Student: Which surface of the target, a YegP family protein from Bacteroidota, does this 67-residue minibinder cover? Here are the two starting sequences.
Target: MSTNTSLKCKFEVFRSTVNNQFYFRLRAENSEPIFSSEGYIRKSDCLSGVTSVRKHATQEQYYNRLGQAANLYFTLEASNGEPLGRSEMYTTLAAREIGIASVKANAPLAPIVDLTVVNA
Starting binder: SMSKEEFYKIIANIYKKQIKKAKAMLEAGKFPSEEERKWAEEYYKIFKKEYKKAKKKLKKEQKKKQQ

Tutor: It covers a mostly nonpolar strip. One target helix supplies Ala94, Glu97, Ile98, Ala101, Ser102, Lys104 and Ala105, and the loop after it adds Pro108 and Leu109. Arg54, Lys55 and Thr58 border the strip, with acidic Glu29 off to one side. Two binder helices lie here. On helix 1, Phe7, Ile10, Ile11 and Ile14 follow the target helix from Ala94 to Ala101, Tyr15 and Gln18 reach Ala105, and Lys17 forms a salt bridge with Glu29. On helix 2, Trp39, Tyr43, Ile46 and Phe47 cover the loop side. All of this, structures and outcomes alike, is computed; nothing here has been measured.

Student: The first step is Ala40Val, on helix 2. What does Ala40 do?

Tutor: It makes only slight contact with target Leu109. With Val, the modelled interaction gets stronger, so Val40 joins the baseline. Yet Val40 touches Leu109 just as lightly. Elsewhere, Tyr15 gains target Ala101 and Trp39 gains Arg54 and Pro108, while Lys21, Tyr43 and Ile46 each lose a contact. Val is larger and still nonpolar, but the contacts don't clearly explain the gain.

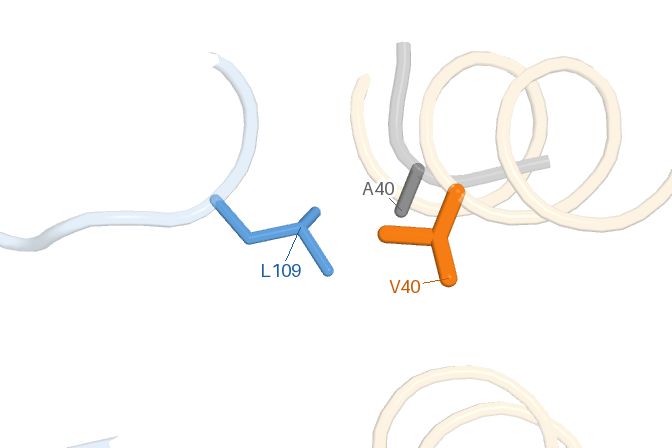
Ala40Val in close-up, with the old side chain gray, the new one orange and target Leu109 blue. Here and below, any dashes link polar atoms that lie close in one sampled model; only those that persist from model to model count as bonds in the text.

Student: Next, a double edit, Ile14Val/Phe47Val, one on each helix. What is being trimmed?

Tutor: Ile14 sits against target Ala101, and Phe47 against Thr58, Lys104 and Ala105. The modelled interaction gets much weaker, and the baseline stays. Val14 keeps only light contacts around Ala101, and Val47 has no steady contact at all. Both side chains shrink, so lost nonpolar contact is the likely reason, though the step can't divide the blame.

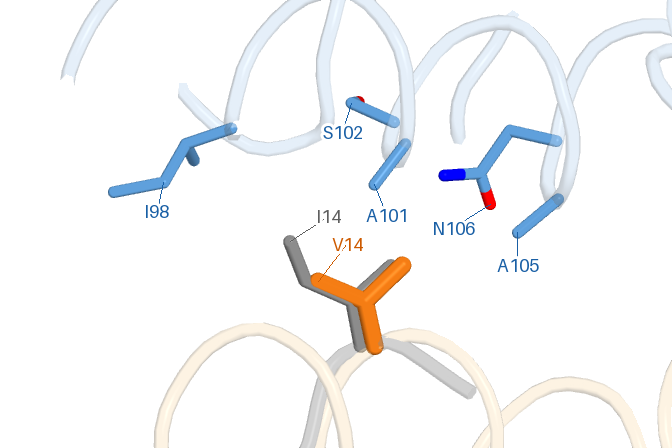
Ile14Val in close-up, with target Ile98, Ala101, Ser102, Ala105 and Asn106.

Student: Then Lys21Arg, on helix 1. The positive charge stays. Does the longer head group matter?

Tutor: In the baseline, Lys21 only grazes target Leu109. The modelled interaction hardly changes, so the edit isn't carried forward. Arg21 does settle against Leu109 and its side chain hydrogen-bonds to that residue's backbone. Perhaps these contacts add little at the edge of the site; the model doesn't say why.

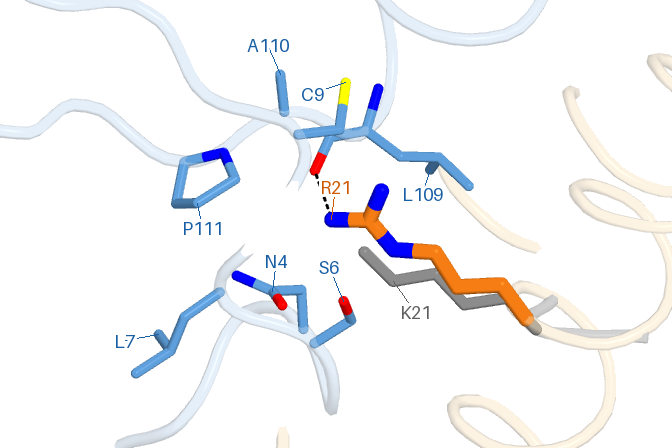
Lys21Arg in close-up, with target Asn4, Ser6, Leu7, Cys9, Leu109, Ala110 and Pro111.

Student: The following step is Ile10Gln/Phe47Tyr. What do those two residues hold?

Tutor: Ile10 lies against target Ile98, and Phe47 holds Thr58, Lys104 and Ala105. Together the edits make the modelled interaction much weaker, leaving the baseline as it was. Gln10 still touches Ile98. Tyr47 keeps Ala105, gains Leu109 and hydrogen-bonds to the backbone of Ala105, but loses Thr58 and Lys104. Both edits bring polar groups into a nonpolar area, a plausible cause, but neither is tested alone.

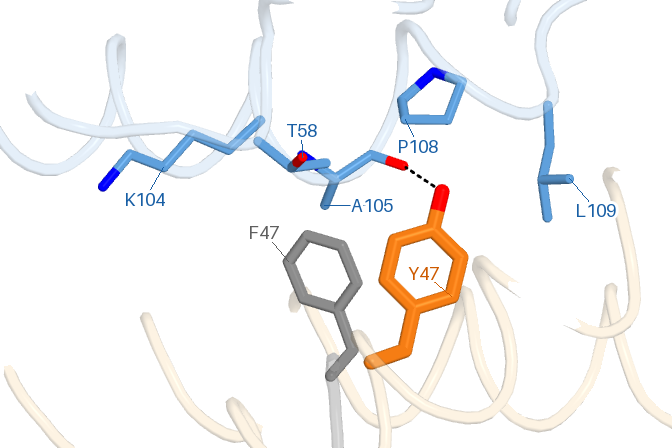
Phe47Tyr in close-up, with target Thr58, Lys104, Ala105, Pro108 and Leu109.

Student: Now Tyr43Phe, on helix 2, which removes just a hydroxyl. What was it doing?

Tutor: In the baseline, the Tyr43 side chain hydrogen-bonds to the backbone of target Ala105, and the ring rests on Ala105, Pro108 and Leu109. After the edit the modelled interaction gets weaker, and Tyr stays. Phe43 keeps Pro108 and Leu109 and picks up Thr58, but loses Ala105. Phe has no polar group to replace the lost hydrogen bond, which probably accounts for the drop.

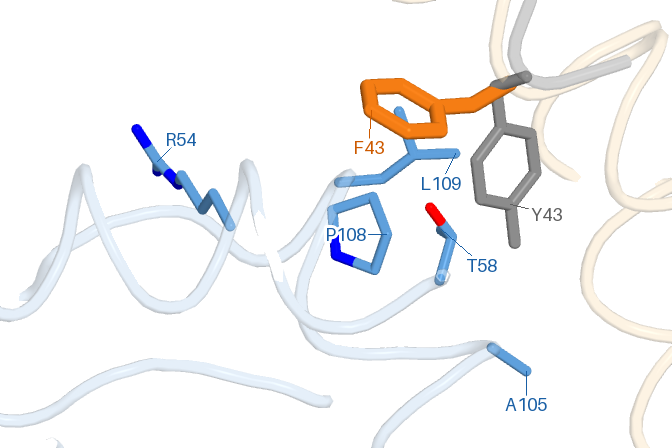
Tyr43Phe in close-up, with target Arg54, Thr58, Ala105, Pro108 and Leu109.

Student: Ile11Arg/Ile46Leu comes next: a charge on helix 1 and a reshaped side chain on helix 2.

Tutor: Ile11 sits on target Ile98, while Ile46 makes slight contact with Thr58. The modelled interaction becomes much weaker, so neither edit is kept. Arg11 still touches Ile98, Leu46 covers Thr58 more fully, and the unedited Ile14 loses Ala101. A charge placed beside nonpolar Ile98 is the likelier culprit, but that is inference from a paired edit.

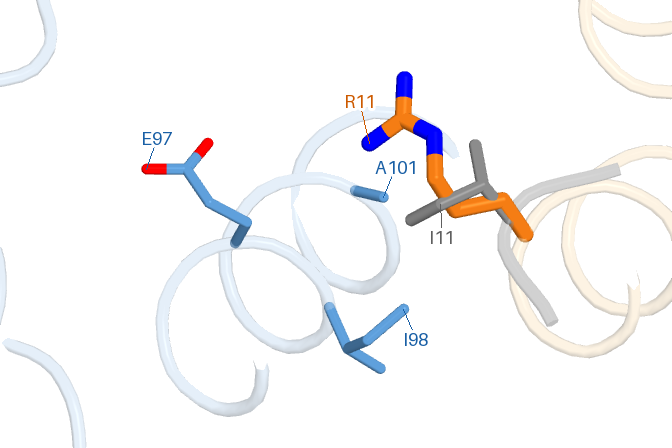
Ile11Arg in close-up, with target Glu97, Ile98 and Ala101.

Student: What about Ile14Leu/Phe47Leu? Both replacements remain nonpolar.

Tutor: The starting contacts are the familiar ones: Ile14 on target Ala101, Phe47 on Thr58, Lys104 and Ala105. Again the modelled interaction gets much weaker, and the baseline holds. Leu14 keeps Ala101 and adds Ser102, whereas Leu47 only brushes Ala105. The loss of Phe47's aromatic ring looks the more probable cause, without excluding position 14.

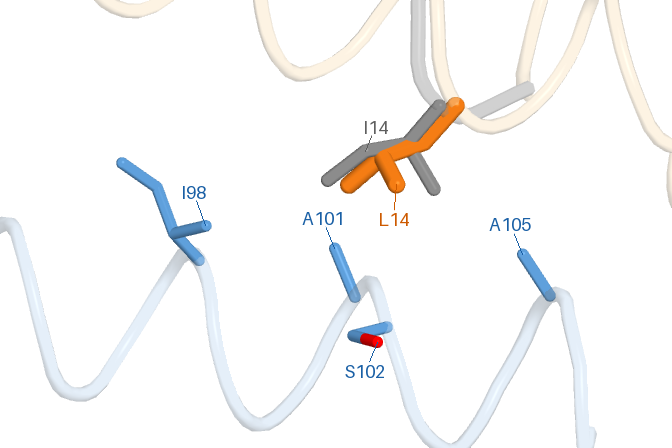
Ile14Leu in close-up, with target Ile98, Ala101, Ser102 and Ala105.

Student: Ile11Val revisits a position already edited, this time alone and with a smaller nonpolar side chain.

Tutor: Ile11 touches target Ile98. With Val there, the modelled interaction is essentially unchanged, and the edit is not adopted. Val11 contacts Ala101 instead of Ile98, and Trp39 gains Lys55. It seems a modest loss of size is tolerated here as long as the side chain stays nonpolar.

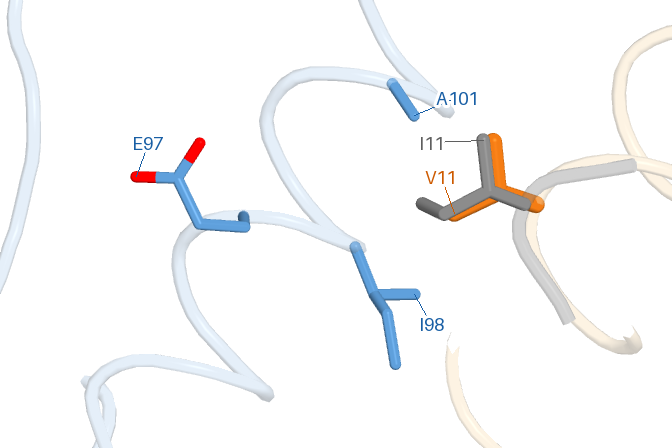
Ile11Val in close-up, with target Glu97, Ile98 and Ala101.

Student: Lys21Tyr/Phe47Trp puts an aromatic at 21 and a bigger one at 47. What does that replace?

Tutor: A slight contact between Lys21 and target Leu109, and Phe47's hold on Thr58, Lys104 and Ala105. The modelled interaction gets weaker, so the baseline is retained. Tyr21 gains a fuller contact with Leu109. Trp47 keeps Ala105 and adds Pro108 but gives up Thr58 and Lys104, and Tyr43 loses its hydrogen bond to the backbone of Ala105. Trp may simply be too large for Phe47's place, though Lys21Tyr could contribute.

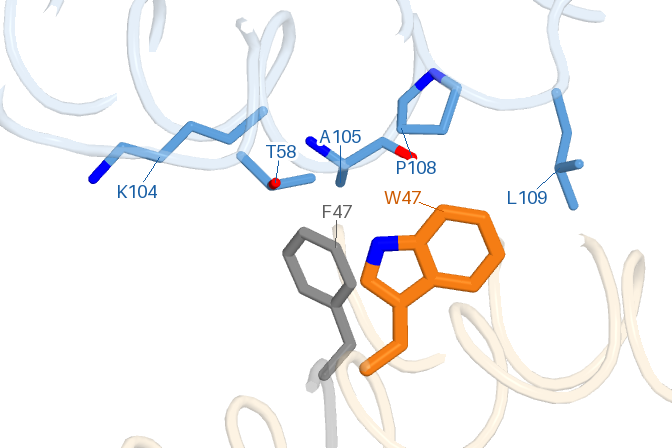
Phe47Trp in close-up, with target Thr58, Lys104, Ala105, Pro108 and Leu109.

Student: Tyr15Glu, on helix 1, swaps an aromatic for a negative charge. What does Tyr15 touch?

Tutor: Target Ala101 and Ala105. The modelled interaction gets much weaker with Glu, and Tyr15 remains. The model no longer settles on a trustworthy arrangement of the two proteins, so there are no new contacts to read. Glu offers neither an aromatic ring nor a nonpolar surface to those alanines, which likely explains the result.

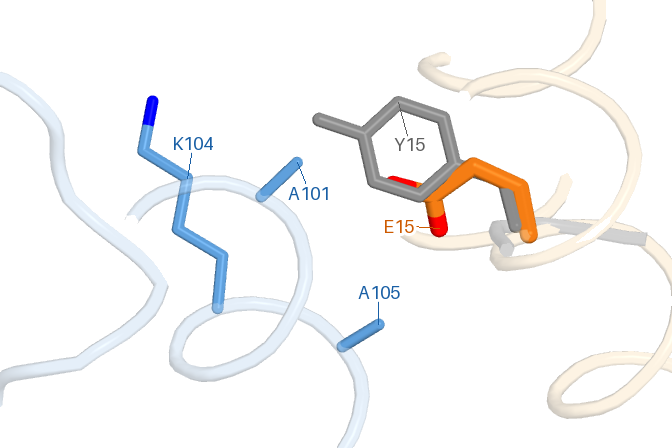
Tyr15Glu in close-up, with target Ala101, Lys104 and Ala105.

Student: Next is Ile10Thr/Phe47Asp, which makes both positions more polar.

Tutor: Ile10 covers target Ile98; Phe47 covers Thr58, Lys104 and Ala105. Here too the modelled interaction is much weaker, and the baseline doesn't move. No reliable arrangement emerges, so new contacts can't be given. A small charged Asp in place of a large aromatic is probably the heavier loss, but Ile10Thr came with it.

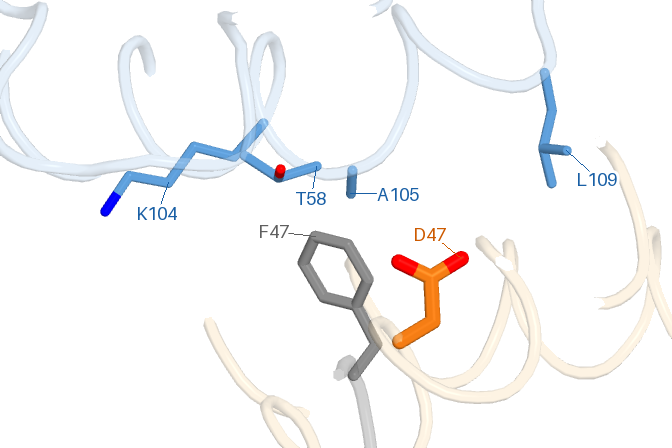
Phe47Asp in close-up, with target Thr58, Lys104, Ala105 and Leu109.

Student: Tyr15Trp/Gln18Ala edits two neighbors on helix 1. What is at stake?

Tutor: Tyr15 rests on target Ala101 and Ala105. Gln18 touches Ala105 and Asn106 and hydrogen-bonds to Asn106. With both edits the modelled interaction gets stronger, and Trp15 and Ala18 enter the baseline alongside Val40. Trp15 now covers Lys104 and Ala105; Ala18 keeps Ala105 but loses Asn106. On helix 2, Trp39 trades Pro108 for Lys55, and Tyr43's hydrogen bond shifts from the backbone of Ala105 to that of Arg54. Larger aromatic cover may help, but the pair can't show which edit matters.

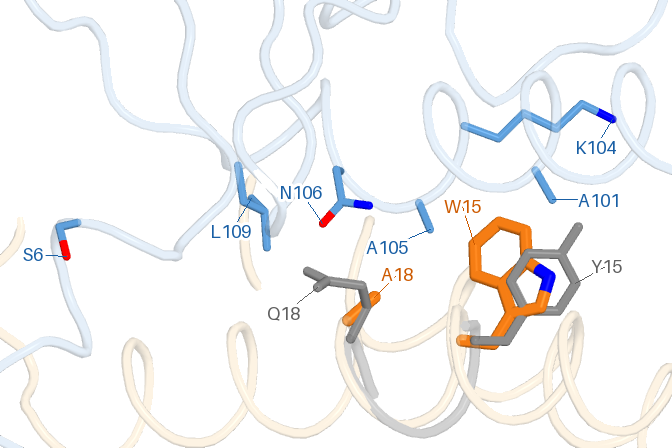
Tyr15Trp/Gln18Ala in close-up, with target Ser6, Ala101, Lys104, Ala105, Asn106 and Leu109.

Student: Trp15Tyr/Tyr43Asn then puts Tyr back at 15 and shortens 43. What do the baseline residues hold?

Tutor: Trp15 holds target Lys104 and Ala105. Tyr43 hydrogen-bonds to the backbone of Arg54 and touches Thr58 and Pro108. The modelled interaction stays about level, and the baseline is kept. Tyr15 retains Ala105, Asn43 retains only Pro108, and Trp39 regains Pro108. So Trp15 isn't clearly better than Tyr, and polar Asn seems tolerable at 43, unless the two effects cancel.

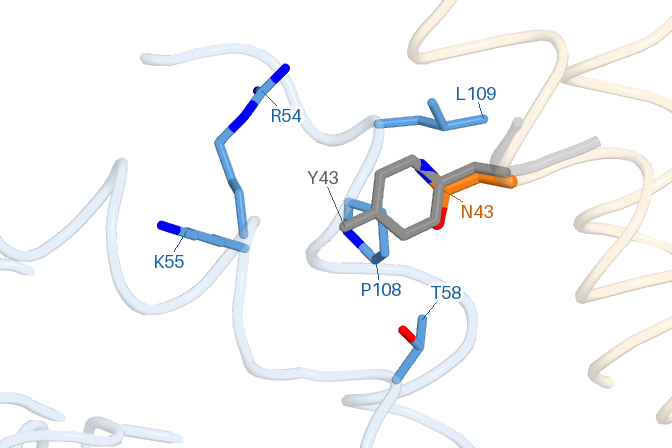
Tyr43Asn in close-up, with target Arg54, Lys55, Thr58, Pro108 and Leu109.

Student: And Lys17Arg/Tyr43Lys?

Tutor: Lys17 has its salt bridge with target Glu29, and Tyr43 has the Arg54 backbone, Thr58 and Pro108. There is little change in the modelled interaction, so neither edit is taken up. Arg17 keeps the salt bridge and lies closer along Glu29, as its matching charge would allow. Lys43 touches Pro108 and Leu109. Position 43 again appears to accept a polar side chain.

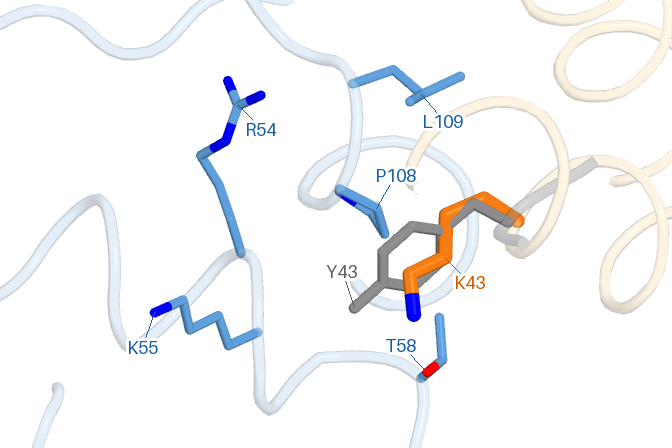
Tyr43Lys in close-up, with target Arg54, Lys55, Thr58, Pro108 and Leu109.

Student: Ala22Met/Phe47Met places a flexible nonpolar side chain on each helix. What was there?

Tutor: Ala22 lightly meets target Leu109, and Phe47 now covers Ala105, Pro108 and Leu109. The modelled interaction gets weaker, and the baseline stands. Met22 makes fuller contact with Leu109, but Met47 only skims Ala105 and Leu109, and Trp39 loses Arg54, Lys55 and its hydrogen bond to the backbone of Pro108. Met lacks Phe's ring, a likely factor, with Ala22Met not ruled out.

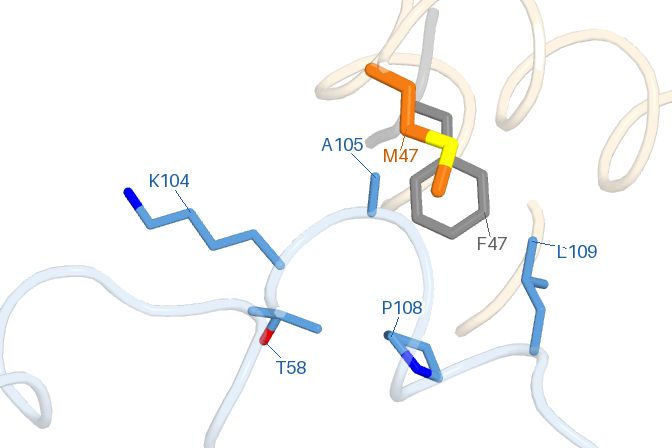
Phe47Met in close-up, with target Thr58, Lys104, Ala105, Pro108 and Leu109.

Student: Trp39Glu/Phe47Asp replaces two helix 2 aromatics with acids. What do they cover?

Tutor: Trp39 lies on target Arg54 and Lys55 and hydrogen-bonds to the backbone of Pro108; Phe47 covers Ala105, Pro108 and Leu109. The modelled interaction gets much weaker, and both aromatics stay. The binder is placed differently, with Glu39 just reaching target Ala70 and Asp47 holding nothing steadily. Losing two large aromatic surfaces at once probably undoes the original placement.

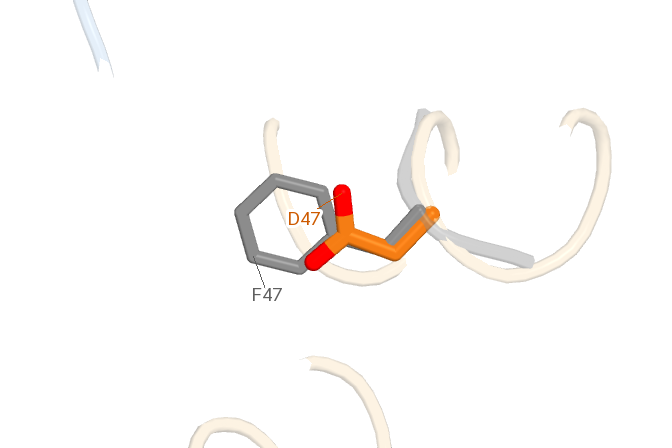
Phe47Asp in close-up, with the old binder laid onto the new pose and no target residue close enough to be drawn.

Student: Ile46Val, on helix 2, is a small trim. What does Ile46 touch?

Tutor: Target Thr58. The modelled interaction is practically the same, so Ile46 stays. Val46 still sits on Thr58, and its similar nonpolar character would explain the small effect.

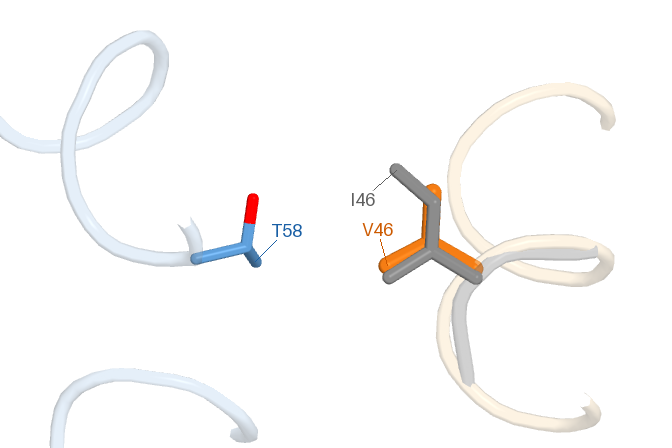
Ile46Val in close-up, with target Thr58.

Student: Phe7Tyr/Ile14Tyr adds hydroxyls along helix 1. What is the baseline there?

Tutor: Phe7 covers target Ala94, Glu97 and Ile98, and Ile14 covers Ala101. The modelled interaction gets much weaker, and the edits are dropped. Tyr7 loses Ala94. Tyr14 touches Ile98, Ala101 and Ser102, yet Phe47 loses Ala105. The bulkier Tyr14 may disturb its surroundings, but the pair leaves that open.

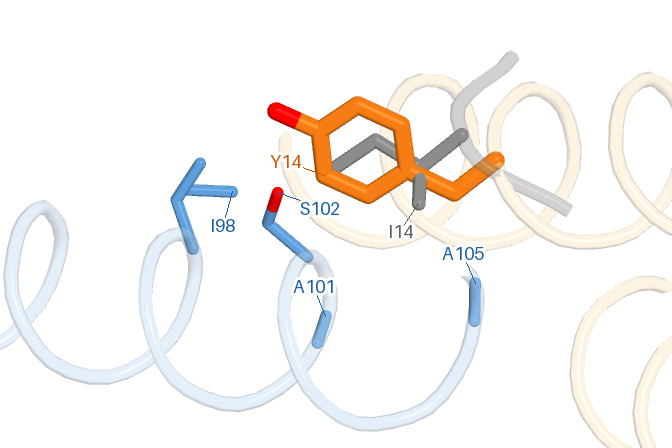
Ile14Tyr in close-up, with target Ile98, Ala101, Ser102 and Ala105.

Student: So which design is the overall best?

Tutor: The baseline carrying Ala40Val, Tyr15Trp and Gln18Ala. Its modelled interaction is much stronger than that of the starting design.
Final binder: SMSKEEFYKIIANIWKKAIKKAKAMLEAGKFPSEEERKWVEEYYKIFKKEYKKAKKKLKKEQKKKQQ

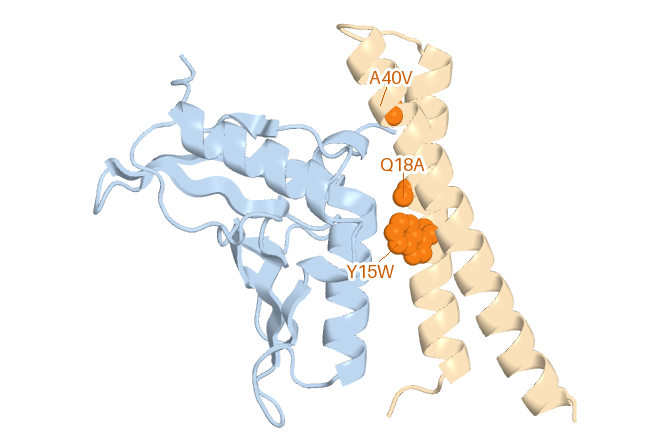
The whole final complex, with the target pale blue, the binder pale orange and the side chains that differ from the start shown as orange spheres.

Student: What, then, does this target want from a binder?

Tutor: The predictions favor a nonpolar helix 1 face along target Ala94 to Ala101: Phe at 7 and Ile at 10 and 14, though those three were only edited in pairs. At 11, Ile or Val serves, and Arg is best avoided. At 15, they favor a large aromatic, Trp or Tyr, and disfavor Glu. Ala at 18 is acceptable beside Trp15, its own share unknown.

On helix 2, Phe47 is the most consistent lesson. Val, Leu, Met, Tyr, Trp and Asp all accompany weaker predictions, always with a second edit. Keep Phe there, and keep Trp at 39, where only Glu was tried, also in a pair. Val40 helps for reasons the contacts leave unclear. Position 46 accepts Ile or Val. At 43, Tyr is a sound choice and Phe a poor one, while Asn and Lys look tolerable.

At the edges, a positive charge at 17 suits target Glu29, and Lys or Arg works at 21. Above all, avoid placing acids where aromatics cover the strip. Whether any of these designs really binds remains unknown.